Biochemist: The target is a bacterial universal stress protein: MFKHILVPTDGSPLSQEAVTRAVSFAREAGARITFFCAVQPAPKMYYGAGAIFDTHTFATFREKMLGTANDILDAAGKIAEKAGVECGTVALVSEEPYEAIIEAASKNGCDLIFMASHGRRGISGLLLGSETQKVLTHSTIPVLVHRSGYRELPVDKNRD

The starting binder is a nanobody: EVQLVESGGGLVQPGGSLRLSCAASGVDLLAGPSGWFRQAPGKGREFVATHRVTSSGARTNYADSVKGRFTISRDNAGNSVYLQMNSLRAEDTAVYYCLFRENYWRGGGGSLDYWGQGTQVTVSS

Predicted complex (target, then binder):
């Protein structure tokens, strides 16, 4: 039985669904959760475009990114708290989210990764986002993937 | 490879002030709560103050015994957290420890905590 679940989240709508599902799962399993947010460093286009000129500008940008991650994690933690699920939160700056996810699971003694099929840059038409595919490829522990849980298909008025 | 290094302790008279600094390496203090604990001789460690960066600024909390006298803050450009201690009293005498919680557990227990080596604060006539 699972005892400690790593739940990556990036604040996207799909990852918020995954958080809710993971909390319900953990409550029924009697497991605890570590919520994890990998924050990418400043994009190279911002970094190389001259938009960042000094140390203060870099510090302010990094503070905003990590502050946003902390808000995302605190919101997830409140969902777990209200459900009576013991939880922790971890934020980390990483260029490779999938590596950070796997390492965080190991470091925290997690026995399951429970994650969304797509992250912030979700691409319609793909079953799995690139980071989720990489986690599935490289993880040594079970991975539970929450897909876009509901496909509210528009009514196709041209069906014959 | 994670290090938290405190500085700024010393001997001060009652009513005096000190500013403690905690410089971090190998961890990003913005990524989780950080703060200060203290340990008086013969006592356990007690909470003093915490700081957590949010999208709108910061959330701070203080022990009742230090509210209004101590202020926690962080360096805008660096990876440091500070404790400004004013109106010091004899009961503030303790070793002050910097703490960073990489995995912040709600309800305690099981945290991945990093502690500094401590800096002595002595308030004496």
């Amino acid at each position: 039985m699972f005892k400690h679940i790593l739940v990556p989240t990036d604040g996207s709508p799909l990852s918020q669904e995954a958080v809710t599902r993971a909390v319900s799962f953990a409550r029924e399993a009697g497991a605890r959760i570590t919520f994890f947010c990998a924050v990418q460093p400043a994009p190279k286009m911002y970094y190389g475009a001259g938009a960042i000129f000094d140390t203060h500008t870099f510090a302010t940008f990094r503070e905003k990114m990590l502050g946003t991650a902390n808000d995302i994690l605190d919101a997830a933690g409140k969902i777990a708290e209200k459900a009576g699920v013991e939880c922790g939160t971890v934020a980390l700056v990483s260029e490779e989210p999938y590596e950070a996810i796997i390492e965080a699971a190991s470091k925290n003694g997690c026995d399951l990764i429970f994650m969304a099929s797509h992250g912030r840059r979700g691409i319609s038409g793909l079953l799995l986002g690139s980071e989720t595919q990489k986690v599935l490829t490289h993880s040594t522990i079970p991975v539970l993937v929450h897909r876009s849980g509901y496909r509210e298909l528009p009514v196709d008025k041209n069906r014959d | 490879e994670v290090q938290l290094v405190e500085s700024g302790g010393g001997l001060v008279q009652p009513g005096g002030s000190l500013r403690l600094s905690c410089a971090a390496s190998g961890v990003d203090l913005l990524a989780g709560p950080s703060g200060w604990f203290r340990q008086a001789p013969g006592k356990g460690r007690e909470f003093v103050a915490t700081h957590r960066v949010t999208s709108s600024g910061a959330r701070t909390n203080y022990a009742d015994s230090v509210k209004g006298r101590f202020t926690i803050s962080r360096d805008n450009a660096g990876n440091s957290v500070y404790l400004q201690m004013n109106s010091l009293r004899a009961e503030d005498t303790a070793v002050y420890y910097c703490l960073f919680r990489e995995n912040y557990w709600r309800g305690g227990g099981g945290s991945l905590d990093y502690w500094g080596q401590g800096t002595q604060v002595t308030v004496s006539s």

Where do they meet?

Structural biologist: On the target helix running through R62 to D74 and the nearby strand around T89, out to K107 and N108. CDR1 and CDR2 face the helix, while CDR3 follows the strand. Numbering is sequential along each chain, without an antibody scheme. Every structure and outcome here comes from prediction, and none is a laboratory measurement.

Biochemist: Take R52S in CDR2. What does the arginine touch?

Structural biologist: It rests against the target's N70 and forms a salt bridge with D74. The mutant is more likely to bind, by the model, and becomes the working design. Serine makes no lasting contact. The binder's V53 now packs against target E63, while its L30 loses a backbone hydrogen bond to N70. The contacts don't readily explain the gain.

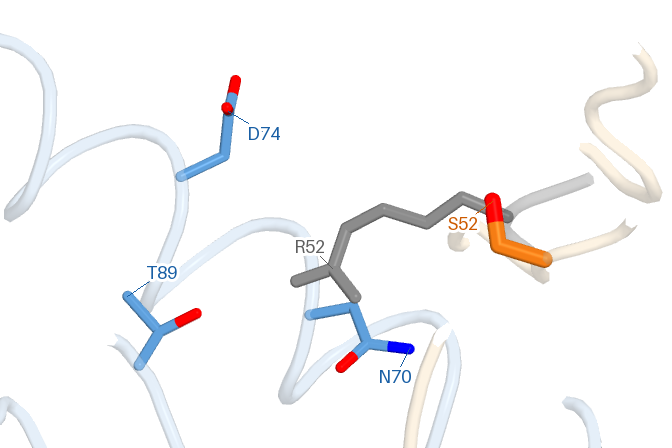
R52S beside target N70, D74 and T89, with the old side chain gray, the new one orange and target residues blue. Dashes in these pictures mark polar contacts in a single prediction; the description keeps to bonds found in a majority of the models.

Biochemist: What about A31V in CDR1?

Structural biologist: The alanine only grazes the target's L66, N70, A91 and L92. With valine, predicted binding becomes far less likely, and no reliable pose emerges. There may be too little room for a branched side chain, so alanine stays.

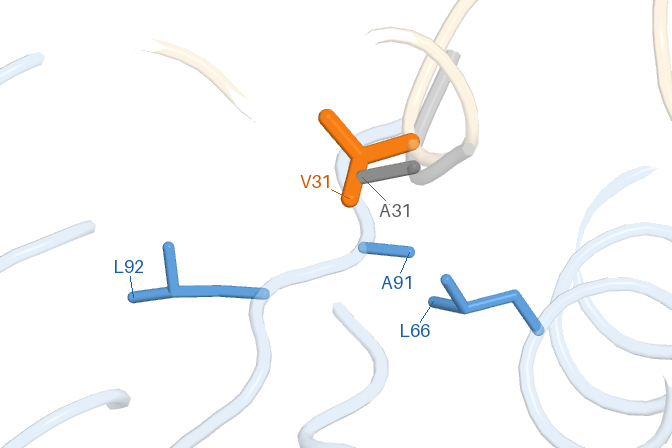
A31V with target L66, A91 and L92.

Biochemist: And R106Y in CDR3?

Structural biologist: The arginine forms salt bridges with the target's D74 and E81, lies against G77 and C87, and pairs backbone to backbone with C87. The model finds the mutant much less likely to bind and cannot place it confidently. Tyrosine lacks the positive charge that presumably suits this acidic patch.

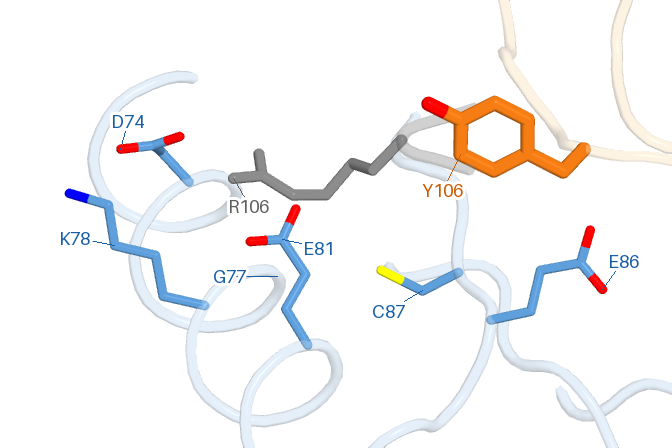
R106Y laid onto the earlier design's pose, with target D74, G77, K78, E81, E86 and C87.

Biochemist: How does V53H fare in CDR2?

Structural biologist: Valine packs against the target's E63 and makes a backbone hydrogen bond to N70. Histidine raises the modelled likelihood of binding, so it joins S52 in the working design. It keeps those contacts, spreads onto L66 and G67, and hydrogen bonds to the backbone of E63 and G67. The binder's D28 also reaches target L66, and its L30 regains the bond to N70. A flat, polar ring probably suits this spot because glycine leaves the helix backbone accessible.

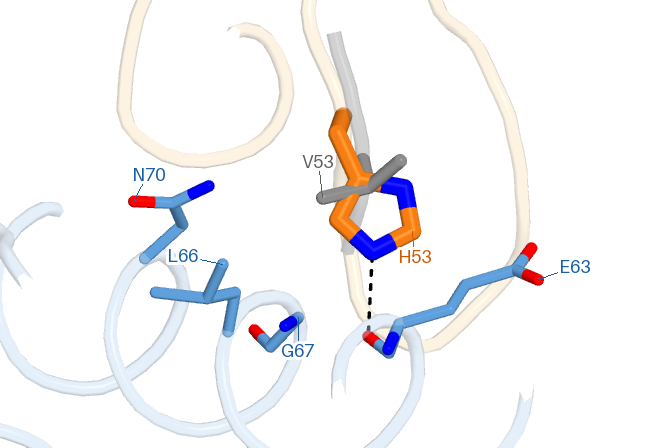
V53H with target E63, L66, G67 and N70.

Biochemist: What happens with E102L in CDR3?

Structural biologist: The glutamate makes a salt bridge with the target's K107. This mutant is far less likely to bind, by the model, and has no dependable pose. Leucine cannot pair with lysine's charge, a plausible reason for the drop.

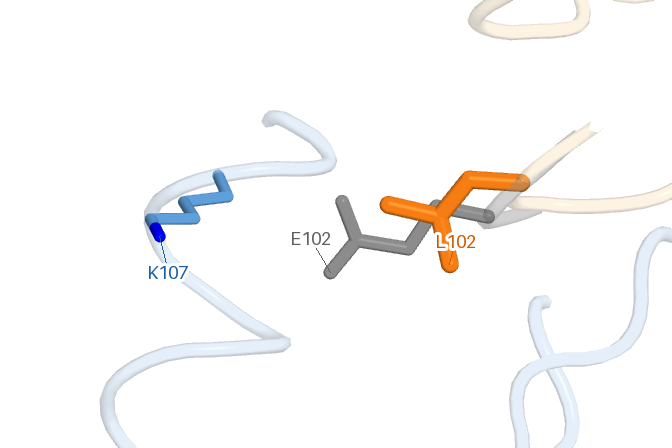
E102L with target K107.

Biochemist: Suppose CDR2 takes S55D.

Structural biologist: Serine hydrogen bonds to the target's D71, with a backbone bond to it as well. The predicted chance of binding falls steeply. Aspartate does gain a salt bridge with target K64 and hydrogen bonds to T68 and the G67 backbone, but it puts a negative charge beside D71. The binder's D28 and L112 also lose their packing on L66 and K107. Repulsion from D71 probably outweighs the added contacts.

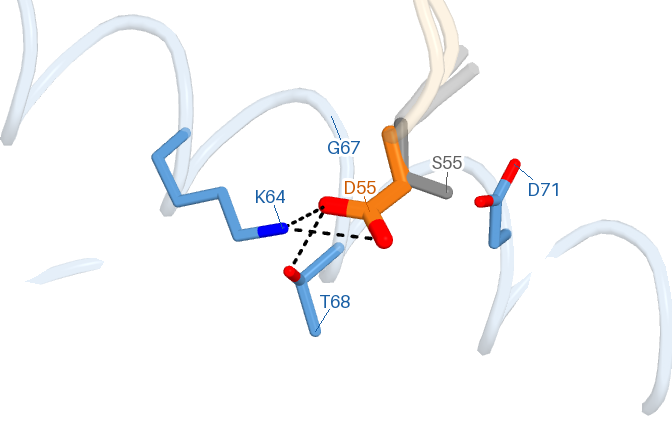
S55D with target K64, G67, T68 and D71.

Biochemist: What does N103Q do in CDR3?

Structural biologist: The asparagine hydrogen bonds to the target's T34, N108 and T89 backbone, and sits against V90. By the model, glutamine makes binding much less likely. Only the V90 packing survives, and the binder's L112 and Y114 lose touch with target K107. The amide is the same, but an extra methylene seems to carry it out of position.

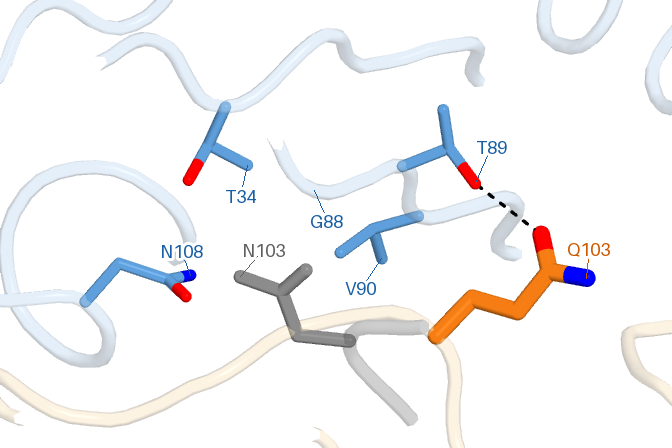
N103Q with target T34, G88, T89, V90 and N108.

Biochemist: How about E102P?

Structural biologist: This replaces the glutamate paired with the target's K107. Binding comes out far less likely in the prediction. Proline merely brushes target T89 and V90. The binder's N103 loses its bond to T34, and its D28 and L112 come off L66 and K107. Besides removing the charge, proline may distort the loop.

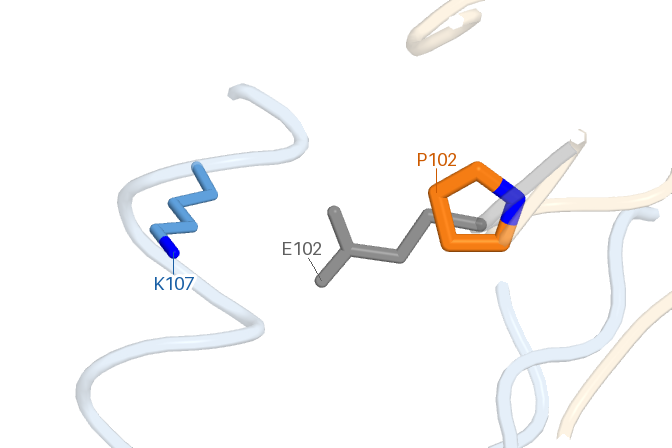
E102P with target K107.

Biochemist: And R106H?

Structural biologist: In the working design, the arginine bridges to the target's D74, packs against G77, E81 and C87, and shares a backbone bond with C87. The mutant is less likely to bind, by the model. Histidine keeps only the C87 contacts. Shorter and mostly neutral, it apparently cannot serve the acidic patch, so arginine stays.

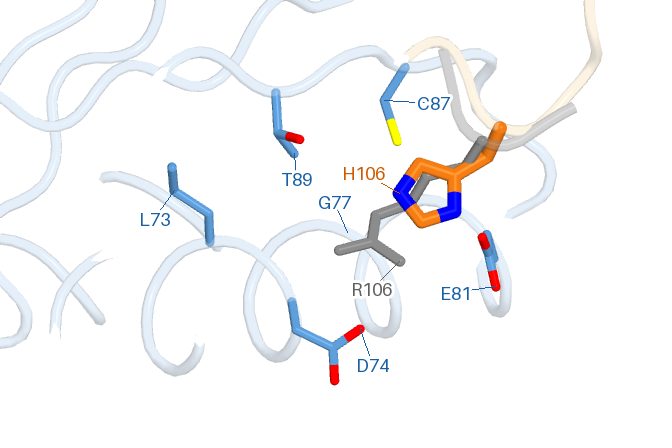
R106H with target L73, D74, G77, E81, C87 and T89.

Biochemist: What does A31V do now that H53 is present?

Structural biologist: Here the alanine packs against the target's A91. Once again, the model rates the mutant far less likely to bind. Valine touches both L66 and A91, but the binder's D28 loses its packing on target R62 and L66, and its L112 leaves K107. The added bulk may wedge the surfaces apart.

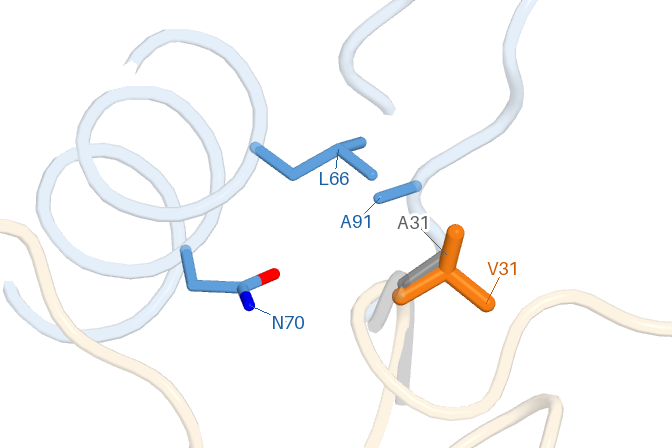
A31V with target L66, N70 and A91.

Biochemist: What about E102D?

Structural biologist: The starting point is again glutamate's salt bridge with the target's K107. Aspartate sharply lowers the predicted likelihood of binding. The bridge disappears, leaving only a glancing contact with target V90. Taken with leucine and proline, this suggests the position needs both negative charge and enough length to deliver it.

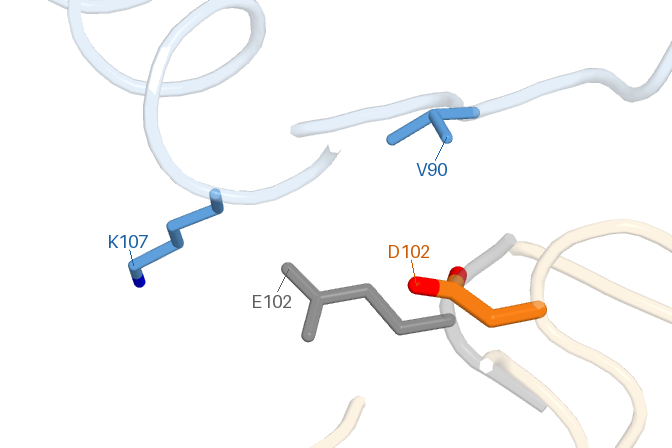
E102D with target V90 and K107.

Biochemist: And N103Y?

Structural biologist: That replaces the asparagine resting on the target's V90 and bonded to T34, T89 and N108. The mutant is much less likely to bind, by the model, with no convincing pose. A site that doesn't accommodate glutamine probably has no room for an aromatic ring.

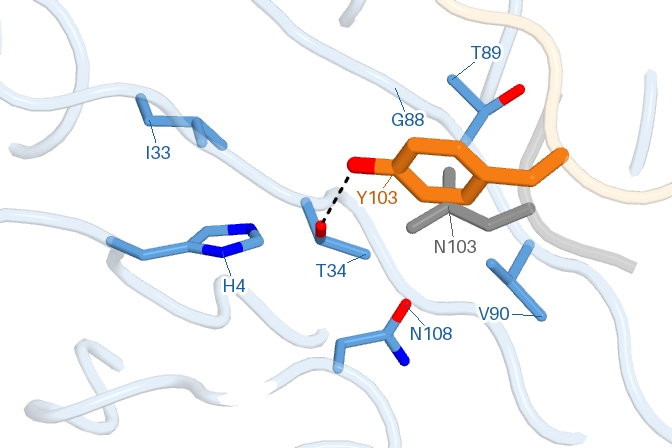
N103Y with target H4, I33, T34, G88, T89, V90 and N108.

Biochemist: Back in CDR2, what does S52Y do?

Structural biologist: The serine has no persistent contact with the target. Tyrosine makes binding more likely in the model, and the working design now carries Y52 and H53. It packs against target N70 and D74 and hydrogen bonds to D74. The binder's R59 forms a salt bridge with D74, and its framework G78 makes a backbone bond to R62. Its R106 leaves target G77 and hydrogen bonds to T89. The ring seems to fill space that serine leaves empty.

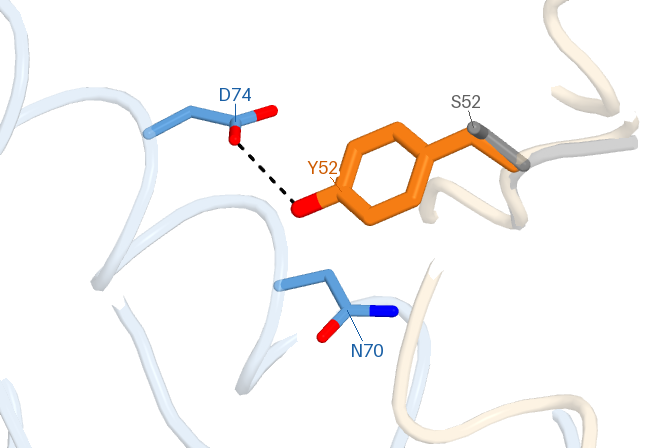
S52Y with target N70 and D74.

Biochemist: How does L112F in CDR3 compare?

Structural biologist: Leucine leans on the target's K107. The mutant is about as likely to bind as the working design, by the model, so leucine remains. Phenylalanine makes no consistent contact, which suggests this packing contributes little by itself.

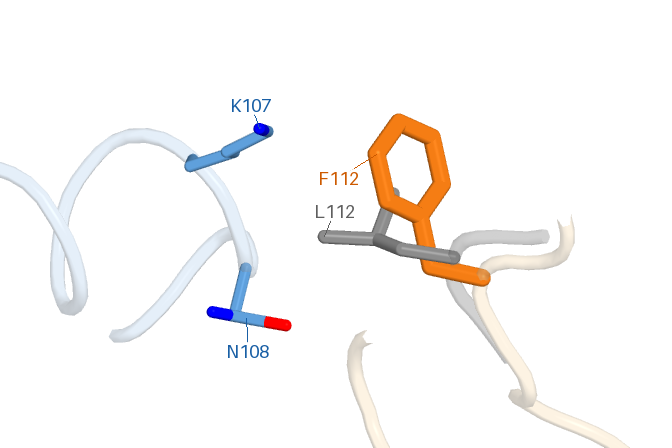
L112F with target K107 and N108.

Biochemist: What about Y52F?

Structural biologist: Tyrosine lies against the target's N70 and D74 and hydrogen bonds to D74. With phenylalanine, the model judges binding less likely. The ring still meets N70 but loses D74, and the binder's R106 loses its hydrogen bond and packing with target T89. Since only the hydroxyl is removed, its bond to D74 probably matters.

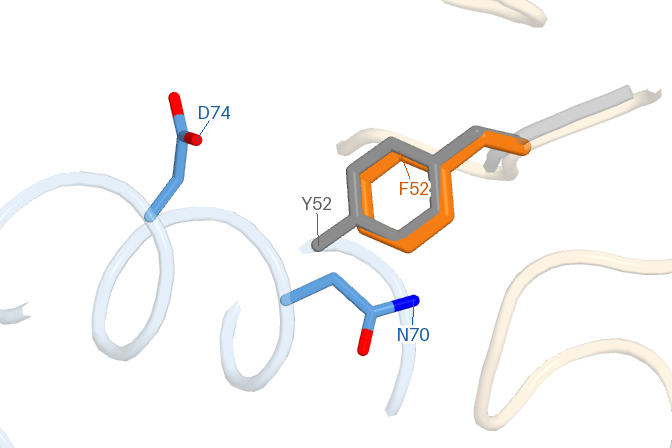
Y52F with target N70 and D74.

Biochemist: And Y52T?

Structural biologist: The same tyrosine contacts with the target's N70 and D74 are in question. Predicted binding is less likely with threonine, which makes no stable contact. The binder's G78 loses its bond to target R62, and its R106 shifts from T89 to G77 and a salt bridge with E81. A hydroxyl on so short a side chain presumably cannot reach D74.

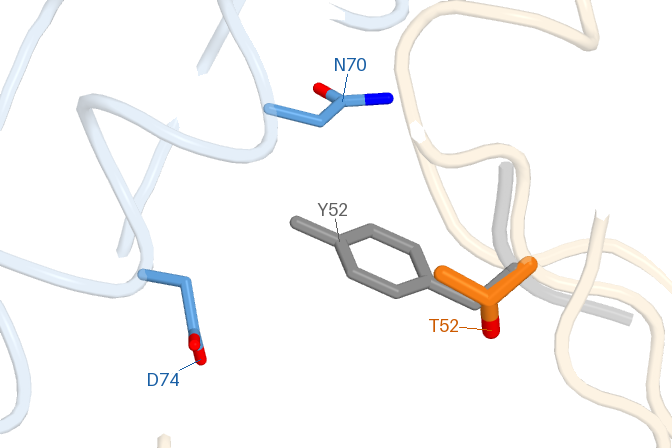
Y52T with target N70 and D74.

Biochemist: What does Y52Q give?

Structural biologist: Glutamine replaces the ring that covers the target's N70 and bonds to D74. The mutant is less likely to bind, by the model. Glutamine finds no regular partner, and the binder's G78 and R106 change as they do with threonine. Length and polarity alone seem insufficient, which fits the earlier result with arginine. Tyrosine may do well because its rigid ring both packs and positions a hydrogen bond donor.

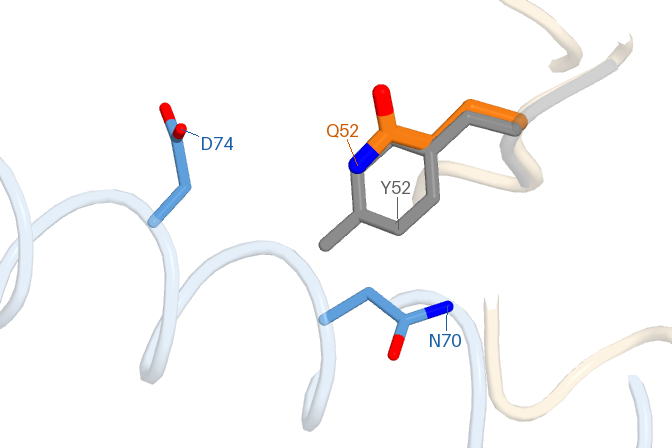
Y52Q with target N70 and D74.

Biochemist: Which design comes out best overall?

Structural biologist: The one carrying R52Y, reached by way of serine, and V53H. By the model, it is far more likely to bind than the starting nanobody, and its interface is predicted with confidence. Its sequence is: EVQLVESGGGLVQPGGSLRLSCAASGVDLLAGPSGWFRQAPGKGREFVATHYHTSSGARTNYADSVKGRFTISRDNAGNSVYLQMNSLRAEDTAVYYCLFRENYWRGGGGSLDYWGQGTQVTVSS

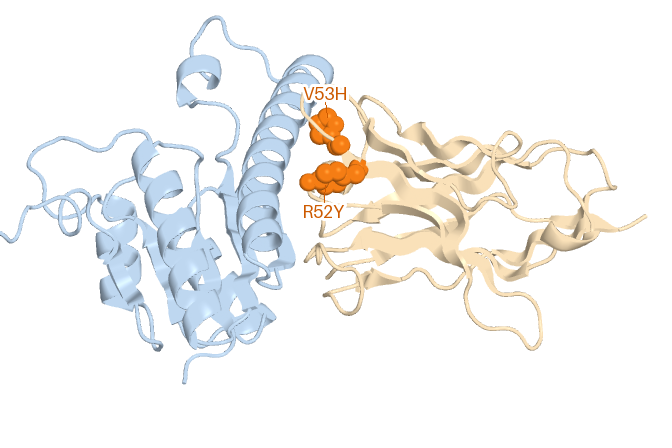
The final complex, with the target pale blue, the binder pale orange and side chains that differ from the start as orange spheres.

Biochemist: So what does this target want from a binder?

Structural biologist: Along the helix, the predictions favor rings that both pack and hydrogen bond: the binder's Y52 against target N70 and D74, and its H53 against E63 through G67. They favor a small alanine at binder position 31 and a neutral serine at 55, beside target D71.

In CDR3, they favor side chains of closely matched length and charge. The binder's E102 reaches target K107, its N103 fits among T34, T89 and N108, and its R106 meets D74. The binder's D28, L30, Y104 and W105 also sit in the modelled interface, though no mutant tests them, while position 112 tolerates leucine or phenylalanine.

The predictions argue against branching at binder position 31, an acid at 55, a shorter or uncharged residue at 102, extra bulk at 103, and giving up arginine at 106. Added contacts alone don't ensure better predicted binding, particularly when they come with crowding or like charges side by side.